A nanobody against a dATP/dGTP diphosphohydrolase N-terminal domain

The starting design is a 124-residue nanobody that lies across the helices of its target, a dATP/dGTP diphosphohydrolase N-terminal domain-containing protein. The target sequence may be just one domain of that protein. All structures and binding changes described here are computed, and none has been confirmed by measurement.

Target sequence: MNNVDETLRQRGLRYGSYSDVSELTVELFGAISEKMEGRQEFEPYHIEALHMICNKIARAVCGDPMYADNWHDIAGYAKLVENEIEAAKV

Starting nanobody: DVQLVESGGGLVQPGGSLRLSCAYSGSSGIILEVDWYRQAPGKERELVAGIDLPRAPLADSTNYADSVKGRFTISRDSAKNTVYLQMNSLKPEDTAVYYCNALVFLRAKLYYYWGQGTQVTVSS

Numbering runs sequentially along each chain, without an antibody scheme, and target residues are marked as such. CDR1 rests against target Phe29, Ile47 and His51, CDR2 reaches from target Glu48 and Met52 to Tyr77 and Leu80, and CDR3 covers target Phe29 to Glu37. The framework also participates, mainly at target Tyr18, Lys56 and Arg59. Each step modifies the current lead, initially this design, and is compared with it.

Step 1 introduces leucine 32 to histidine and proline 54 to tyrosine, and the predicted result is a large decline in binding. Leu32 in CDR1 lies against target Phe29 and His51, and Pro54 in CDR2 against target Met52. The variant has no reliable placement, so its contacts are unknown. Histidine adds polarity beside an aromatic ring, while tyrosine adds bulk and releases a backbone constraint. Either could be responsible, and neither is kept.

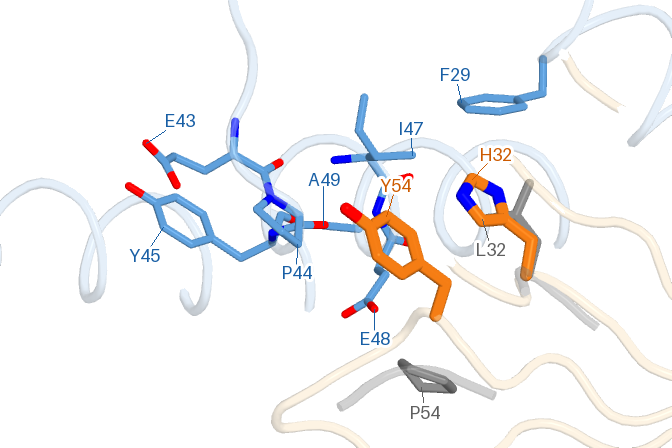
Changes to Tyr54 and His32 overlaid on the earlier pose near target Phe29, Ile47 and Glu48, with old side chains gray, new ones orange and target residues blue. Throughout, dashed lines are the polar contacts of just the one model drawn; the text goes by what most predictions agree on, which may be fewer bonds.

Step 2 examines isoleucine 30 to leucine, leucine 32 to methionine and glycine 50 to leucine. Predicted binding is diminished. In the lead, Ile30 contacts target Pro44, Ile47 and Glu48, and the Gly50 backbone hydrogen bonds to target Tyr18. The variant's position is uncertain. The first two changes preserve hydrophobicity but alter shape, and the third may crowd Tyr18. The lead stands.

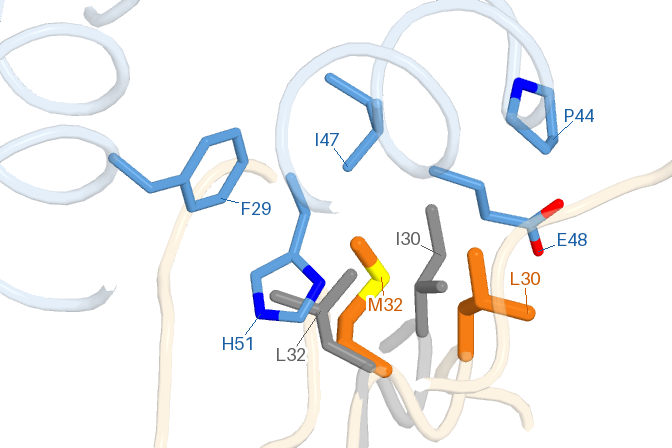
Changes to Met32 and Leu30 overlaid on the earlier pose near target Phe29, Ile47 and His51.

For step 3, aspartate 35 to glutamate with leucine 103 to arginine, the prediction is a substantial loss in affinity. Asp35 hydrogen bonds to target Tyr18, and Leu103 in CDR3 grazes target Val26 and His51. No dependable binding mode emerges. A longer acid may overshoot the tyrosine, or arginine may be hard to accommodate beside the valine. Both are discarded.

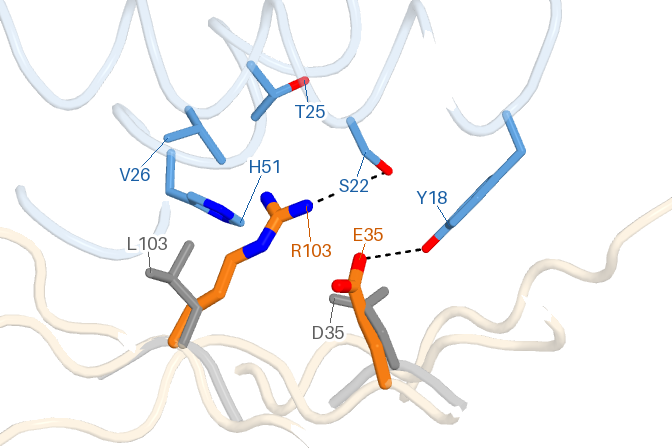
Changes to Arg103 and Glu35 near target Tyr18, Val26 and His51.

When alanine 59 to proline, phenylalanine 105 to glutamine and lysine 109 to arginine are applied in step 4, modelled binding weakens sharply. Ala59 and Lys109 make only marginal contact, whereas Phe105 sits among target Phe29, Ser33, Met36 and Ile47. The variant cannot be placed confidently. Replacing a ring with a polar amide in this largely hydrophobic patch is a plausible cause, though it is not isolated. The lead is unchanged.

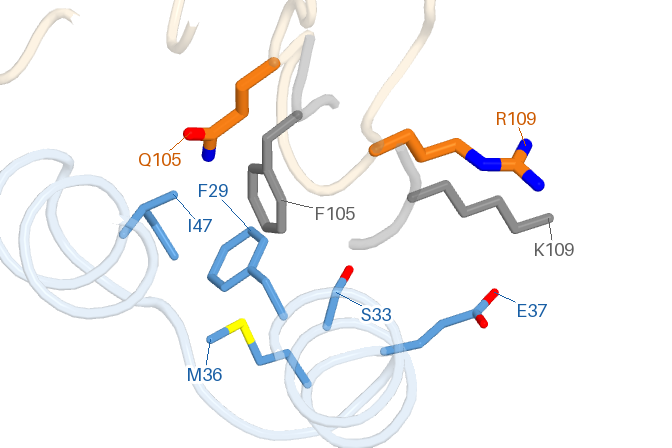
Changes to Gln105 and Arg109 overlaid on the earlier pose near target Phe29, Met36 and Glu37.

Step 5 introduces leucine 58 to arginine, alanine 59 to proline and phenylalanine 105 to leucine, giving a steep predicted decline. Leu58 in CDR2 nestles against target Glu48, Ala49, Tyr77 and Leu80. Without a settled structure, the reasons are conjectural: arginine brings charge to a mostly nonpolar site, proline restricts the loop, and leucine fills less space than Phe105. None is retained.

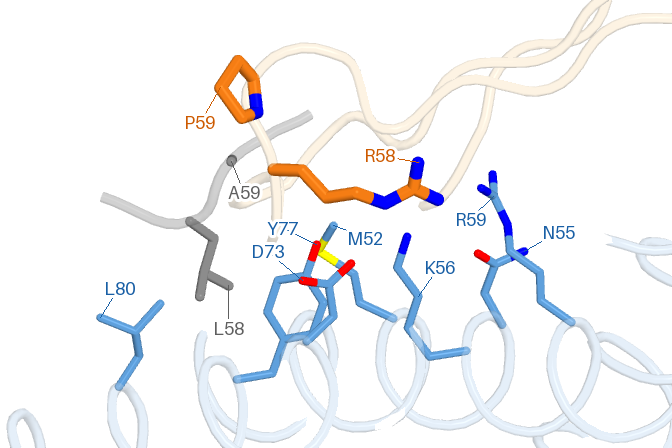
Changes to Arg58 and Pro59 overlaid on the earlier pose near target Met52, Tyr77 and Leu80.

Step 6 examines isoleucine 30 to arginine, aspartate 52 to glutamate and phenylalanine 105 to tyrosine. Predicted binding is greatly diminished, and the starting design remains the lead. Asp52 lies against target Met52, and the other two residues share target Ile47. The variant's orientation is unresolved. Arginine and the tyrosine hydroxyl both bring polar groups toward that isoleucine, which may be costly.

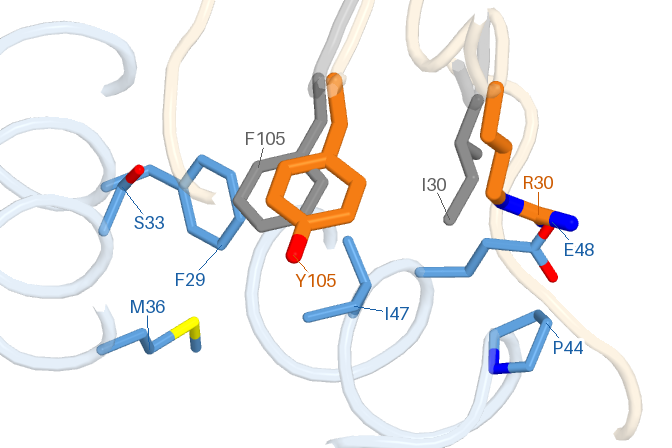
Changes to Tyr105 and Arg30 overlaid on the earlier pose near target Phe29, Met36 and Ile47.

Step 7 combines leucine 32 to phenylalanine, alanine 59 to leucine and tyrosine 112 to phenylalanine, for a predicted loss in affinity. Ala59 only brushes target Met52 and Tyr77, as Tyr112 does target Val26. No trustworthy complex is obtained. Phe32 may be too large for the space by target Phe29 and His51, but the other changes could also contribute. All are dropped.

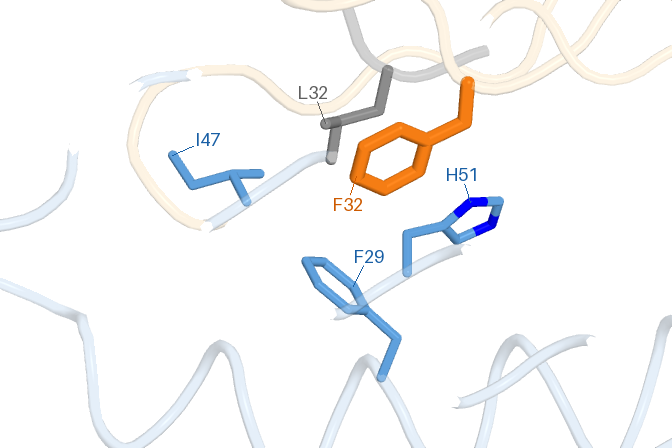
The change to Phe32 near target Phe29, Ile47 and His51.

When glutamate 33 to valine and arginine 55 to serine are applied in step 8, binding is expected to weaken markedly. Glu33 hydrogen bonds to target His51, while Arg55 forms a salt bridge and a backbone hydrogen bond with target Glu48. The variant finds no clear position. Valine cannot hydrogen bond through its side chain, and serine lacks arginine's reach and charge, so either change may matter. The lead holds.

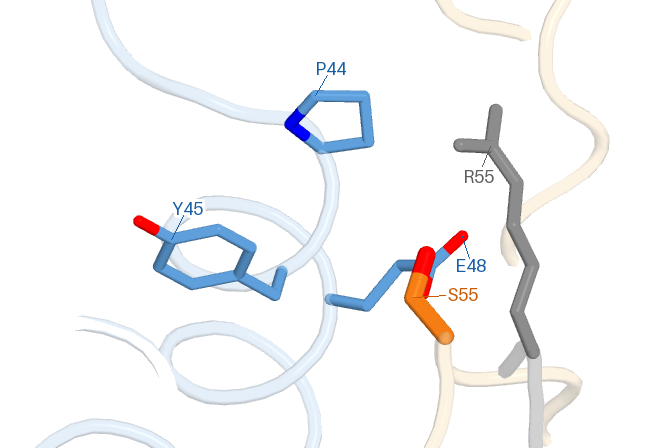
The change to Ser55 overlaid on the earlier pose near target Pro44, Tyr45 and Glu48.

Step 9 introduces leucine 32 to proline and arginine 55 to histidine, and the computed result is a large decline. The new contacts cannot be assigned. Proline may distort CDR1 where it meets target Phe29, and histidine, shorter and mostly neutral, is a poor substitute for arginine opposite target Glu48. The pair is set aside.

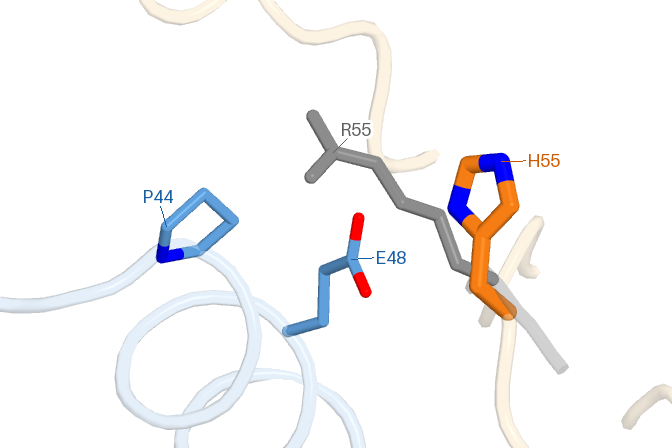
The change to His55 overlaid on the earlier pose near target Pro44 and Glu48.

Step 10 examines glutamate 33 to methionine and alanine 59 to histidine. Predicted binding is enhanced. Met33 still lies against target His51 but gives up the hydrogen bond, which Asp52 now supplies. His59 goes beyond alanine's marginal contact to hydrogen bond with target Asp73. Leu58 gains target Gly76, Ser61 switches from target Lys56 to Asn55, and the Arg55 salt bridge lapses. The new anchor on Asp73 may explain the gain, although the changes are not separated. Both enter the current lead.

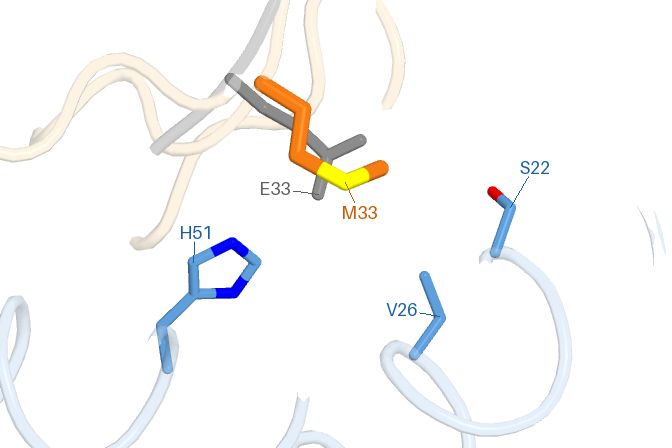
The change to Met33 near target Ser22, Val26 and His51.

For step 11, isoleucine 30 to histidine with histidine 59 to lysine, the prediction is a heavy loss in affinity. The lead uses these positions to cover target Pro44 and Ile47 and to bond with target Asp73. The variant lacks a credible placement. Lysine could in principle pair with aspartate, but its flexible chain may not reproduce the ring's geometry, and His30 makes a hydrophobic contact more polar. Neither is adopted.

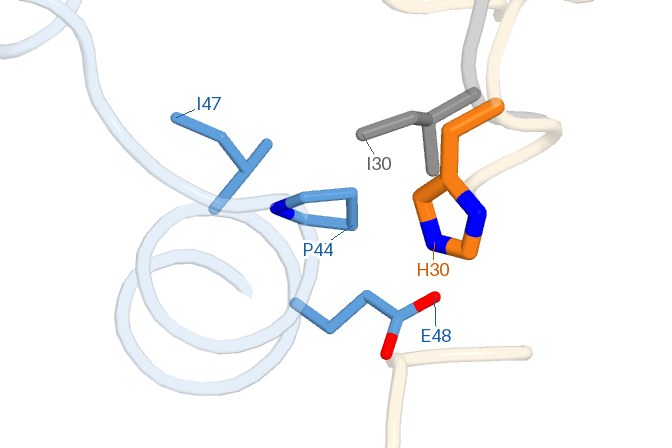
The change to His30 overlaid on the earlier pose near target Pro44, Ile47 and Glu48.

When alanine 56 to glutamine and alanine 108 to serine are applied in step 12, modelled binding weakens. Ala56 rests on target Tyr77, whereas Gln56 hydrogen bonds to it and reaches target Met52. Ser108 keeps alanine's contacts with target Met36 and Glu37, but Leu58 loses target Gly76. The contacts do not clearly explain the decline, and the added hydrogen bond is no guarantee of improvement. The lead keeps both alanines.

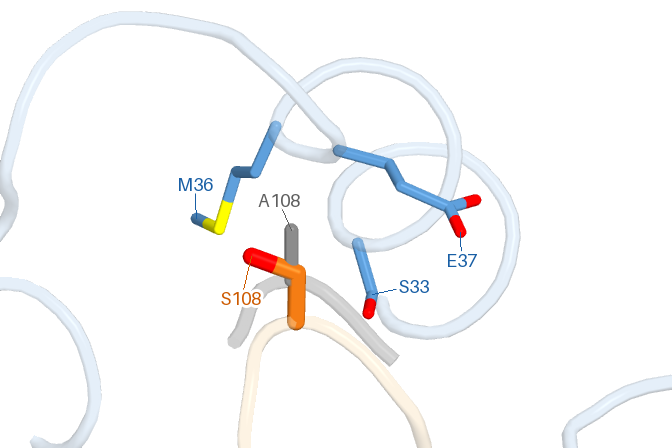
The change to Ser108 near target Ser33, Met36 and Glu37.

Step 13 introduces aspartate 52 to proline and leucine 103 to valine, giving a predicted improvement in binding. Pro52 stays against target Met52 but forfeits the hydrogen bond to target His51, and Val103 loses leucine's light contact with target Val26. The Arg55 salt bridge returns, Leu58 gains a backbone hydrogen bond to target Tyr77, and His59 reaches target Asp69, while Ser61 releases target Asn55. Proline may stiffen CDR2 favorably and suit the methionine better than an acid does. Both changes are carried forward.

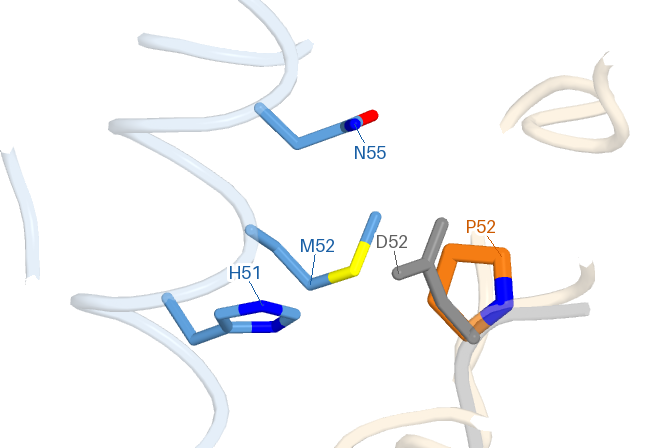
The change to Pro52 near target His51, Met52 and Asn55.

Step 14 examines leucine 32 to isoleucine and leucine 58 to phenylalanine. Predicted binding is severely diminished. Leu32 still meets target Phe29 and His51 in the lead, and Leu58 fits against target Asp73, Gly76 and Tyr77. The variant has no well-defined arrangement. Both changes preserve hydrophobicity, suggesting that branching at 32, bulk at 58 or both are at fault. The lead is retained.

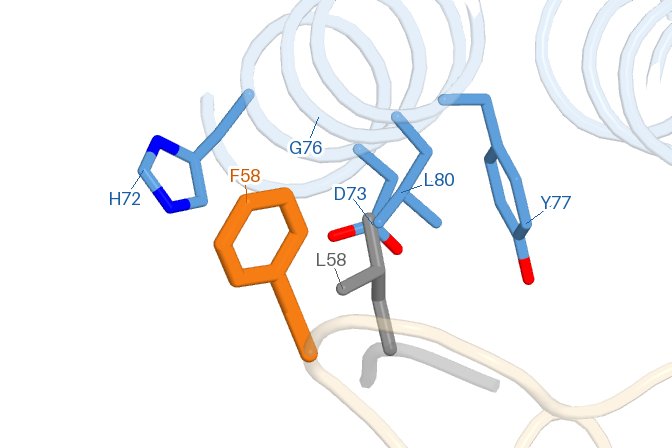
The change to Phe58 near target Asp73, Gly76, Tyr77 and Leu80.

Step 15 combines methionine 33 to glutamate, leucine 58 to isoleucine and valine 103 to leucine, for a predicted gain in affinity. Ile58 preserves leucine's contacts and adds target Leu80. The restored Glu33 touches target His51 more lightly than methionine does, and the restored Leu103 just reaches target Val26 and His51. Ala49 regains a backbone hydrogen bond to target Tyr18, while His59 loses a backbone bond to target Asp73. A better fit at 58 is plausible, but the reversions may share the credit. This variant becomes the current lead.

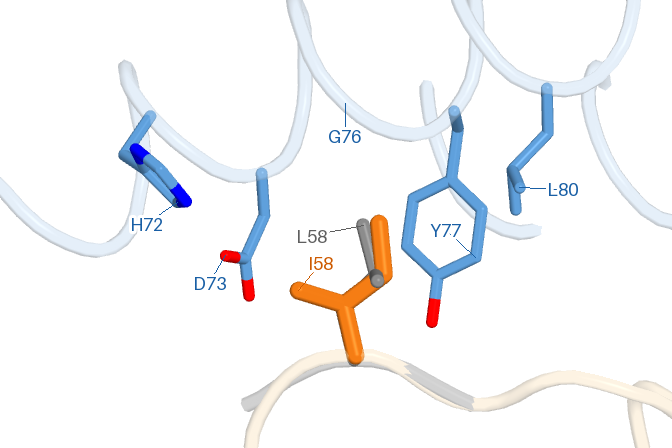
The change to Ile58 near target Asp73, Gly76, Tyr77 and Leu80.

When isoleucine 58 to valine and leucine 103 to isoleucine are applied in step 16, binding is expected to weaken greatly. Val58 retains target Asp73 and Tyr77 but loses Gly76, Leu80 and the backbone hydrogen bond. Ile103 makes no consistent contact. Since the same is true of Val103 in an earlier lead, an underfilled site at 58 is the likelier explanation. Neither change is kept.

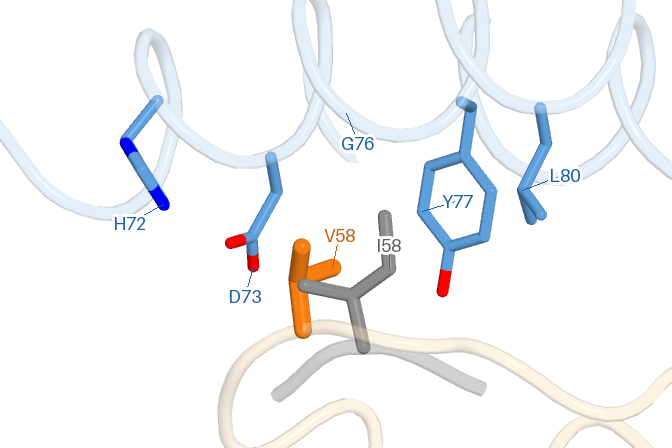
The change to Val58 near target Asp73, Gly76, Tyr77 and Leu80.

Step 17 introduces proline 54 to tyrosine and alanine 108 to tyrosine, with a large predicted decline. The original residues sit against target Met52 and against target Met36 and Glu37, respectively. The variant cannot be positioned reliably, perhaps because one or both sites lack room for a ring. The lead stays as it is.

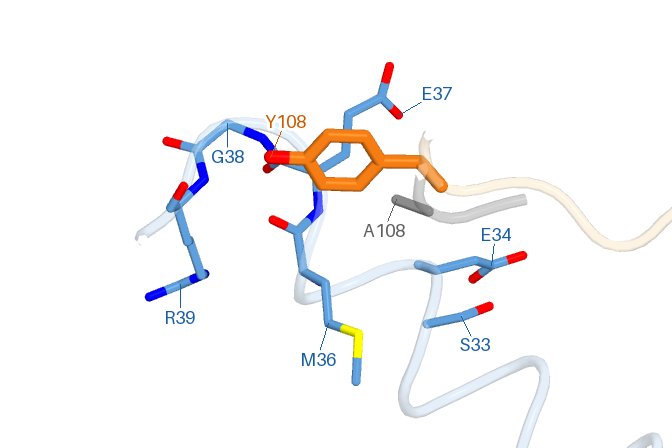
The change to Tyr108 overlaid on the earlier pose near target Ser33, Met36 and Glu37.

Step 18 examines alanine 56 to glycine and tyrosine 112 to histidine. Predicted binding is much diminished, so both are rejected. Ala56 skims target Tyr77 and Leu80, and Tyr112 skims target Val26, but neither replacement holds a contact. Ile58 also loses target Asp73, Gly76 and its backbone bond to Tyr77. Glycine may loosen the loop that presents Ile58, though a role for His112 is not excluded.

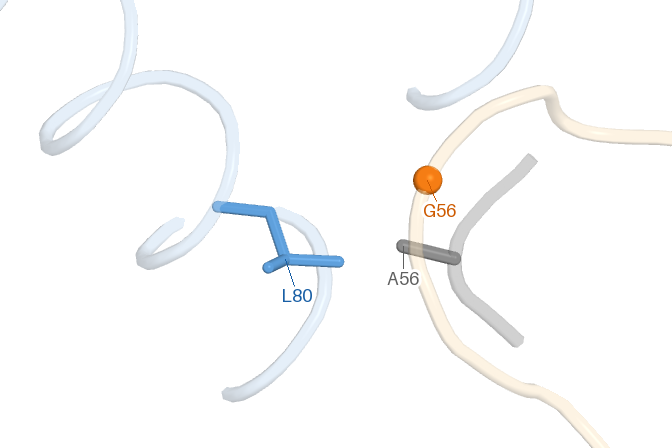
The change to Gly56 near target Leu80.

For step 19, leucine 32 to aspartate with glycine 50 to asparagine, the prediction is a major loss in affinity. The binding mode becomes indeterminate. Aspartate puts a charge where leucine meets target Phe29, and asparagine may obstruct the backbone's approach to target Tyr18. Neither is carried forward.

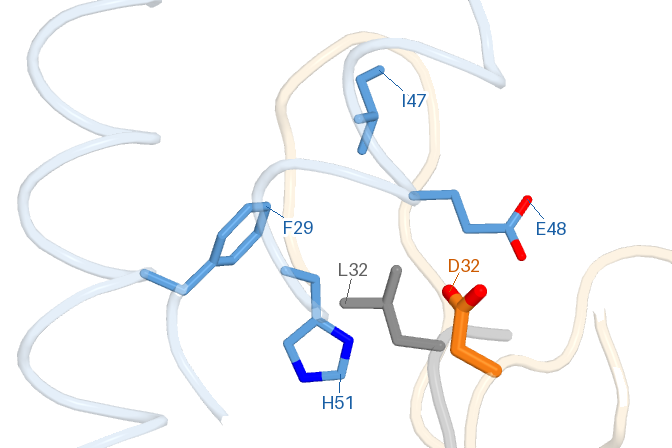
The change to Asp32 near target Phe29, Ile47 and His51.

The best design overall is that of step 15, which differs from the start by Pro52, Ile58 and His59, all in CDR2. Its predicted binding is far better than that of the starting design, and its modelled interface is moderately confident.

Final nanobody: DVQLVESGGGLVQPGGSLRLSCAYSGSSGIILEVDWYRQAPGKERELVAGIPLPRAPIHDSTNYADSVKGRFTISRDSAKNTVYLQMNSLKPEDTAVYYCNALVFLRAKLYYYWGQGTQVTVSS

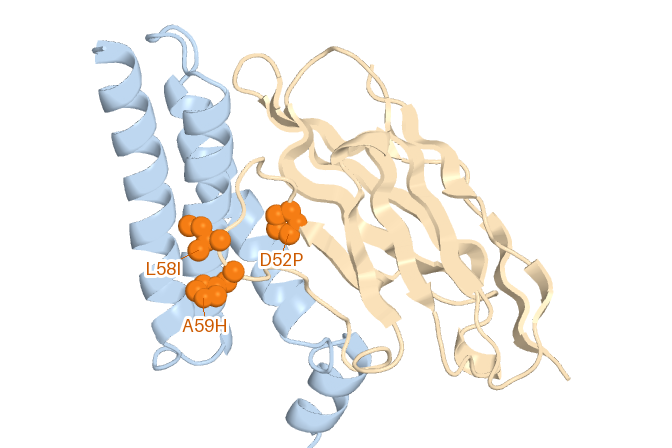
The final complex, with the target pale blue, the nanobody pale orange and side chains that differ from the start as orange spheres.

The predictions favor hydrophobic Ile30, Leu32 and Phe105 over the patch around target Phe29 and Ile47, with a small Ala108 beside target Met36. In CDR2, they favor prolines at 52 and 54 against target Met52, Arg55 opposite target Glu48, and Ala56. Position 58 appears to need a medium-sized aliphatic residue, preferably isoleucine, against target Gly76, Tyr77 and Leu80, followed by a histidine that bonds to target Asp73. Asp35 and the backbone of Ala49 and Gly50 hold target Tyr18, framework residues 61 to 63 hold target Arg59, and Lys109 pairs with target Glu37.

The predictions disfavor replacing Leu32, Arg55 or Phe105, adding a side chain at 50, introducing tyrosine at 54, and placing charged, aromatic or undersized residues at 58. Because every step combines changes, these preferences are inferences from groups of substitutions rather than established effects of single residues.